The target was a thioesterase domain-containing protein from Rhodospirillales.

Target sequence: MAHPTDWTLEHVRRHIEEGLPLVPLFNLEVVEASPERGLLRLNEGAPVRRPGGSVAGPVQFALADVATYALILAVKRDPAAVTVDMAINFLRPAMTLPLLAEATTLRAGRRLFTADVRISEEASGKLVAQATTTYALSDWAGQ

Its site was largely hydrophobic, comprising a helical patch of P21, L22, P24, L25 and F26, a second around P58 and F61, and strand residues from T83 to F90. R50 and D65 supplied charge. The binder, a 65-residue minibinder, faced this surface with two helices.

Starting sequence: HLSPEERFERLMEQFAEELRALSEQVRERFGDDADSPEARRTLEAAEDYFRRFYNSEAKNFSFFQ

Co-folded model of the target and the binder:
């Protein structure tokens, strides 16, 4: 039975979609938010592509960040958590959409949350980027 | 073939181009509401990610300053 204050997928979707103006701008979709992973889809939309057709790096950077946030909402229920570091490695040009960003926990500490994010082209399954993200958790812990 | 200074300059030019394009696309998305608080918040949120990305990339050139 879900606790009334538990973060279900629908609650995470609503929180992210209503709280982050980037979601409609970049056409982001929260696919899964569970202890196992945060999964976001980047769909076709303006301003996601560079001249030449690849998905822009800053957009993939944002996708990885939001995927981590969805994971944190599911694991820590901490909507006040904030990004303090993110490193992204571009492995292959991202030429097709949708892209999937899968965030999984590397370390869930009391003050810091570190995740691994893998970004792939949905149709082919090819890995186009990997990011390591670190969030600072709030001292107040969202309950 | 590019020197560290040339790579940094190219990175900053790319940043400027992408911010301008982003601003134009946000304005286009909102149309007559482009000066609304919602449009401003949307642009600021997107600019923050672009700035954070390029600041992260620019750190690799700090040893040349």
């Amino acid at each position: 039975m879900a606790h009334p204050t538990d973060w279900t997928l629908e609650h995470v979707r609503r929180h992210i979609e209503e709280g982050l103006p980037l979601v409609p701008l970049f056409n982001l979709e929260v696919v899964e938010a569970s202890p196992e992973r945060g999964l976001l889809r980047l769909n076709e939309g303006a301003p996601v592509r560079r001249p030449g057709g690849s998905v822009a790096g800053p957009v993939q950077f944002a996708l990885a960040d939001v995927a981590t946030y969805a994971l944190i909402l599911a694991v820590k229920r901490d909507p006040a958590a904030v990004t303090v570091d993110m490193a992204i490695n571009f492995l292959r040009p991202a030429m097709t959409l949708p892209l999937l960003a899968e965030a999984t926990t590397l370390r869930a500490g009391r003050r810091l949350f570190t995740a691994d994010v893998r970004i792939s082209e949905e149709a082919s399954g090819k890995l186009v980027a990997q990011a390591t993200t670190t969030y600072a958790l709030s001292d107040w812990a969202g309950q | 073939h590019l020197s560290p200074e040339e790579r940094f300059e190219r990175l900053m030019e790319q940043f400027a181009e992408e911010l301008r394009a982003l601003s134009e696309q946000v304005r286009e998305r909102f149309g007559d509401d482009a000066d609304s608080p919602e449009a401003r918040r949307t642009l600021e949120a997107a600019e923050d990610y672009f700035r954070r990305f390029y600041n992260s990339e620019a750190k690799n050139f700090s040893f040349f300053q």

All structures and effects on binding described here came from computation, and none was measured experimentally.

## Candidate 1: A45S

With A45S, in binder helix 2, predicted affinity increased. Alanine had only grazed target P21 and L22, whereas serine packed against both, and binder A46 gained contact with target F26. The slightly larger side chain may have seated the helix better. The change was kept.

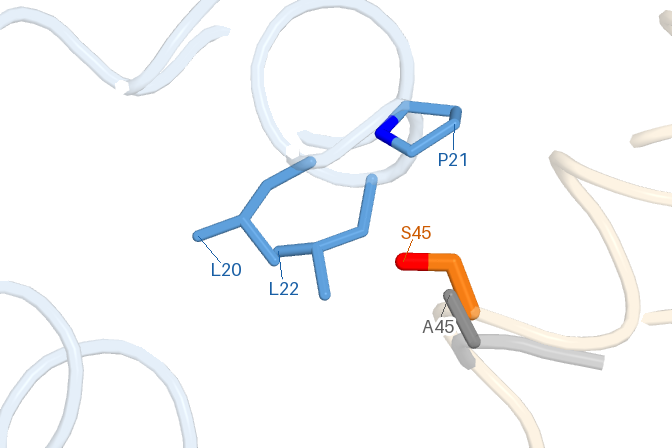
A45S beside target L20, P21 and L22, with the old side chain gray, the new one orange and target residues blue. Each close-up shows one of several predicted models, with close polar atoms joined by dashes; the text goes by what most predictions agree on, which may be fewer bonds.

## Candidate 2: R29K

R29K, in helix 1, left predicted affinity about the same. Lysine still lay against target L25 but lost arginine's hydrogen bonds to the backbone of target P24 and L25, suggesting that these added little. Arginine stayed.

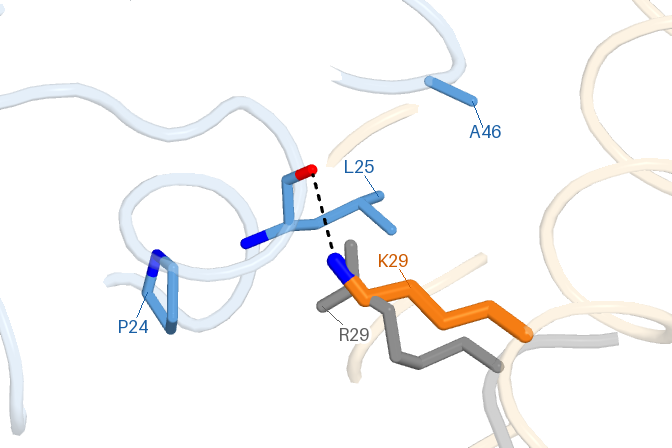
R29K with target P24, L25 and A46.

## Candidate 3: V26I

V26I, in helix 1, underperformed in silico and was dropped. Both side chains touched target L25. Binder R41 gained contact with target P21, but binder A46 lost target F26, so the extra methyl group may have shifted the helices.

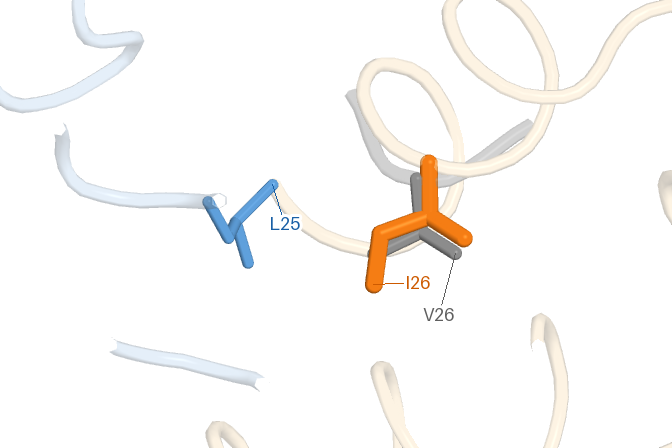
V26I next to target L25.

## Candidate 4: F53G

F53G, in helix 2, was predicted to be severely damaging. The ring had covered target G57, P58, F61 and F90, and without it the binder could not be placed reliably. Glycine probably cost both hydrophobic burial and helix stability.

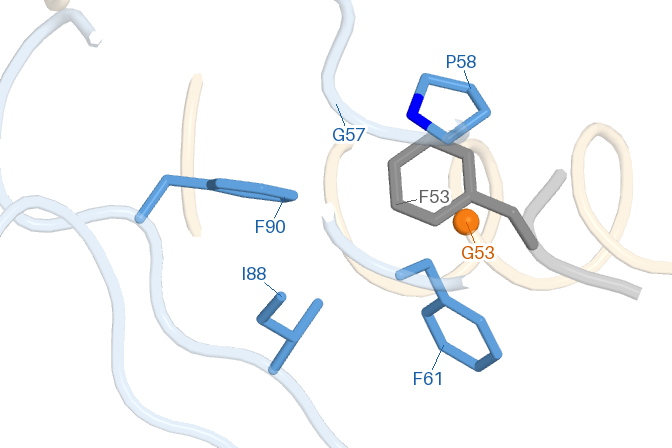
F53G among target G57, P58, F61, I88 and F90.

## Candidate 5: A46F

After A46F, in helix 2, the modelled interface deteriorated sharply, leaving no dependable binding arrangement. Alanine had rested against target F26, apparently in a space too tight for an aromatic ring.

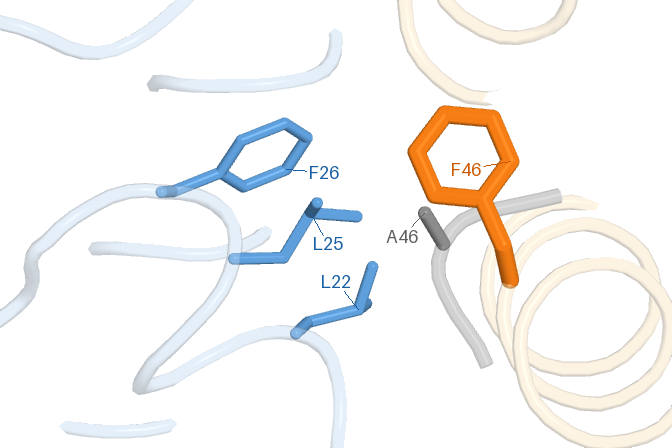
A46F facing target L22, L25 and F26.

## Candidate 6: Q14R

Q14R, in helix 1, was predicted to be tolerated, without gain, and was not adopted. Glutamine had scarcely reached target R50, and arginine put a like charge near it. Solvent may have softened the repulsion at this peripheral position.

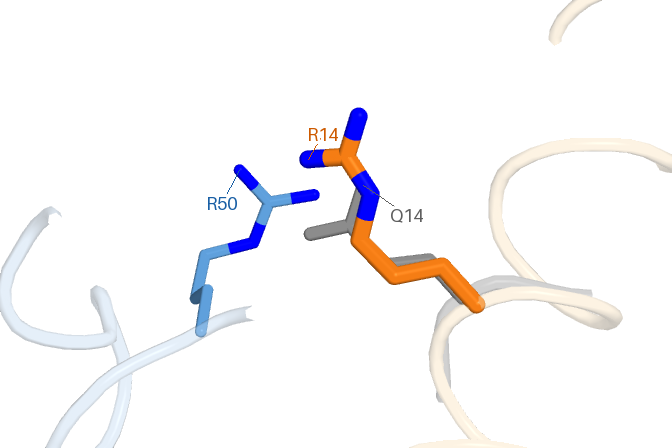
Q14R near target R50.

## Candidate 7: Y49E and F50Y

Together, Y49E and F50Y in helix 2 outperformed the best design so far in silico, and both were carried forward. Binder E49 preserved packing with target L22, A62 and D65, but traded a hydrogen bond to D65 for a seemingly unfavorable pairing of negative charges. Binder Y50, like phenylalanine, contacted target F26, P58 and V59.

Meanwhile, binder R52 gained packing with target F61 and a hydrogen bond to target T83, which may have compensated. Neither change was tested alone, so neither could be given the credit.

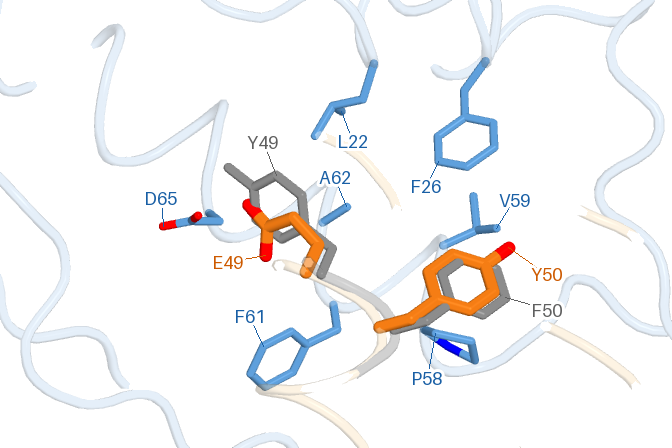
Y49E and F50Y with target L22, F26, P58, V59, A62 and D65.

## Candidate 8: R52E

R52E, in helix 2, decreased predicted affinity greatly, and no reliable complex emerged. Arginine had formed a salt bridge with target D65 besides contacting F61 and T83. Reversing its charge probably set up repulsion with both target D65 and binder E49.

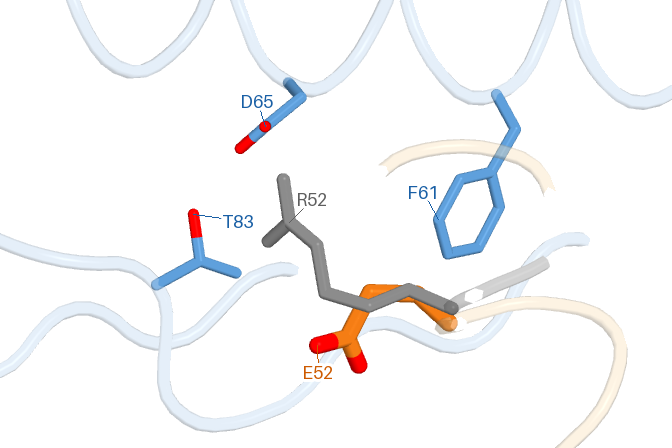
R52E laid onto the earlier design's pose, with target F61, D65 and T83.

## Candidate 9: Q25N

Q25N, in helix 1, made little difference in silico. The shorter amide still met target P47, suggesting that this loop contact allowed some variation in length. Glutamine was retained.

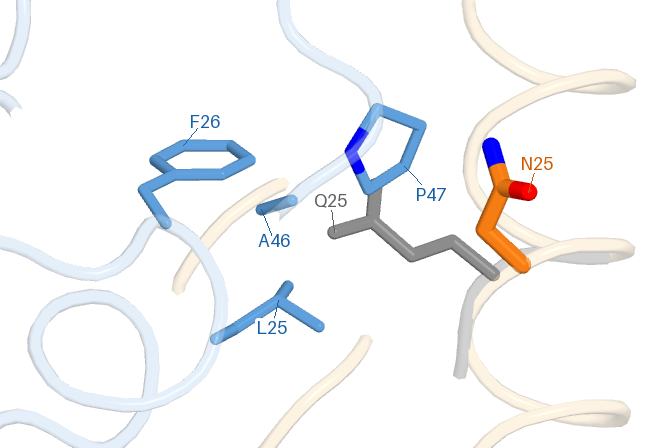
Q25N beside target L25, F26, A46 and P47.

## Candidate 10: Y50E

Y50E was predicted to be highly damaging, leaving the binder's placement uncertain. Tyrosine had lain against target F26, P58 and V59. This nonpolar patch accommodated either aromatic residue, but presumably offered nothing to repay stripping water from a carboxylate.

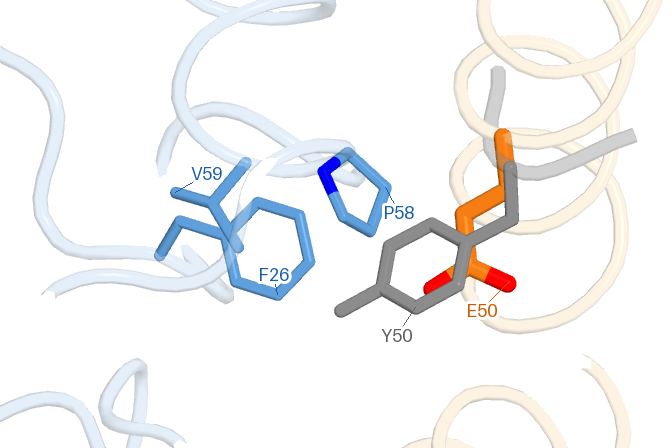
Y50E superimposed on the earlier design's pose, with target F26, P58 and V59.

## Candidate 11: L22I

With L22I, in binder helix 1, the modelled interface deteriorated, so leucine stayed. Isoleucine kept the contact with target F26 and added target L25, but binder A46 lost its contact with F26, as it had with V26I. Branching near the backbone may have disturbed the neighboring packing.

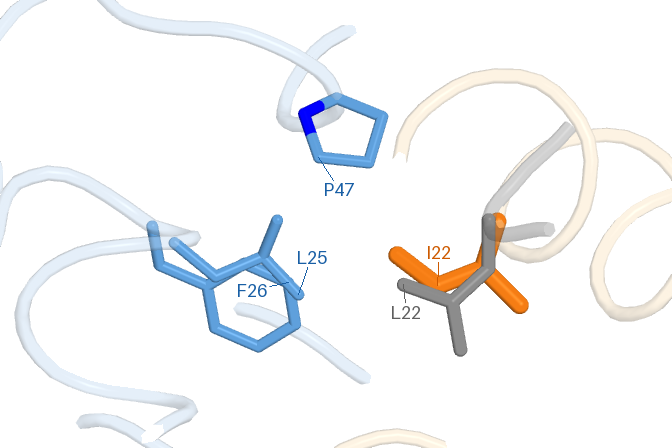
L22I with target L25, F26 and P47.

## Candidate 12: Q25S and V26L

The helix 1 pair Q25S and V26L underperformed badly in silico and gave no trustworthy pose. The original residues had touched target P47 and L25, respectively. Crowding at position 26 would fit the V26I result, but the serine could also have been responsible.

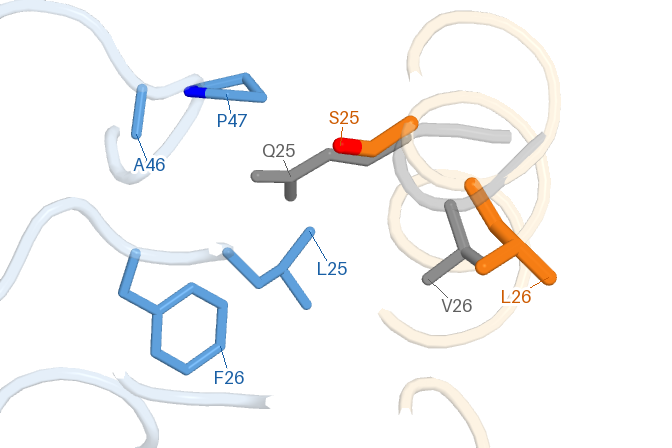
Q25S and V26L near target L25, F26, A46 and P47.

## Candidate 13: L22G

L22G caused a large decrease in predicted affinity, with no well-defined complex. Glycine removed the side chain that met target F26 and probably loosened helix 1. Taken with L22I, this suggested that both leucine's bulk and its shape mattered.

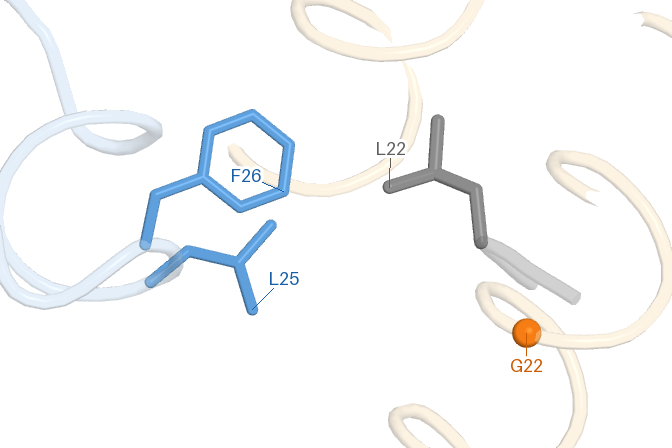
L22G placed on the earlier design's pose, with target L25 and F26.

## Candidate 14: E18D

E18D, in helix 1, was predicted to be advantageous and was kept. Glutamate had formed a salt bridge with target R50 in the starting design, but in the best design so far it only brushed R50 and P58. Aspartate restored the bridge, perhaps because its shorter reach suited the spacing.

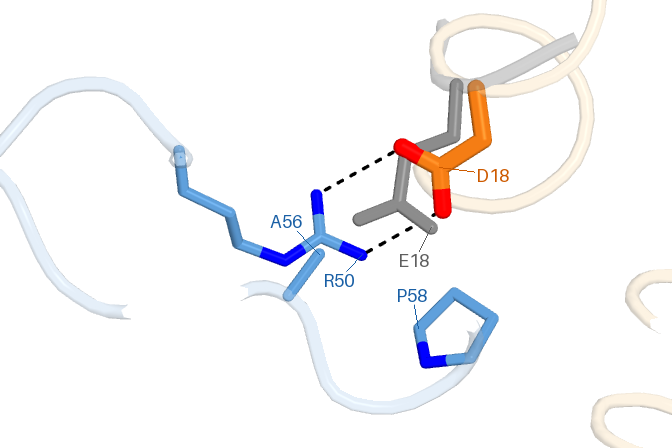
E18D beside target R50, A56 and P58.

## Candidate 15: F53W

F53W made the modelled interface deteriorate markedly. Tryptophan retained target P58, F61 and F90 but lost G57 and I88, and binder R52 no longer touched target F61. Since glycine had also fared poorly, this recess appeared to suit a ring of phenylalanine's size.

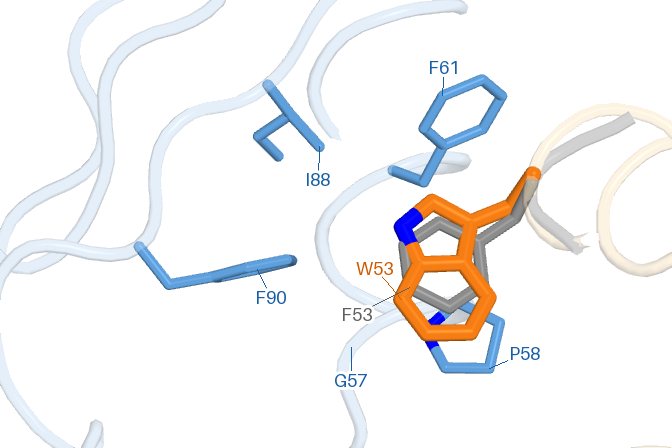
F53W among target G57, P58, F61, I88 and F90.

## Candidate 16: N60K

N60K, in helix 2, increased predicted affinity and was adopted. Asparagine had made no consistent target contact, whereas the longer lysine hydrogen-bonded to the backbone of target I88. Binder S56 also gained packing with target F61, so the benefit plausibly came from extending the interface.

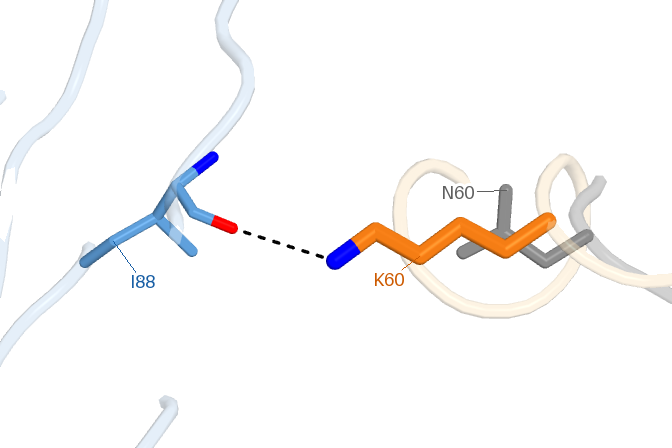
N60K next to target I88.

## The resulting design

Candidate 16 was the best overall. It combined E18D, A45S, Y49E, F50Y and N60K, far outperformed the starting design in silico, and had a confidently predicted interface.

Final sequence: HLSPEERFERLMEQFAEDLRALSEQVRERFGDDADSPEARRTLESAEDEYRRFYNSEAKKFSFFQ

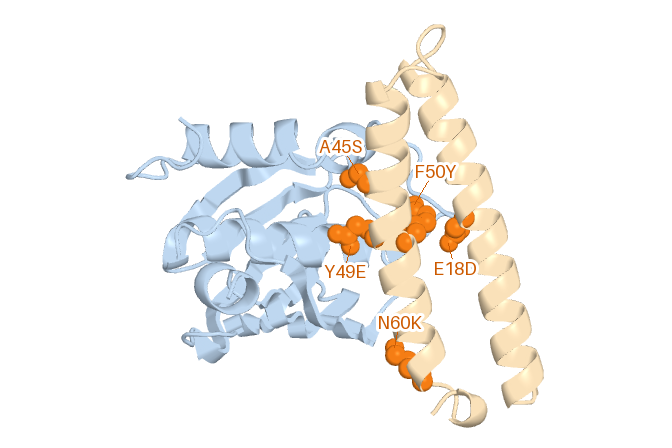
The whole final complex, with the target pale blue, the binder pale orange and side chains that differ from the start as orange spheres.

The predictions favored a closely fitted hydrophobic center. On the binder, this meant phenylalanine at 53 against target P58, F61 and F90, an aromatic ring at 50, leucine at 22 and a small alanine at 46 against target F26, and valine at 26 against target L25.

Around that center they favored polar binder residues of suitable reach: aspartate at 18 for target R50, and serine at 45 and lysine at 60, which in the final model hydrogen-bonded to the backbone of target L22 and I88, respectively. Arginine was strongly preferred to glutamate at 52, although only its packing with target F61 persisted in that model. Glutamate at 49 was supported only alongside Y50, while positions 14, 25 and 29 each tolerated an alternative.

The changes to avoid, by these predictions, were added bulk at binder positions 26, 46 or 53, altered branching at 22, glycine at 22 or 53, and negative charge at 50 or 52.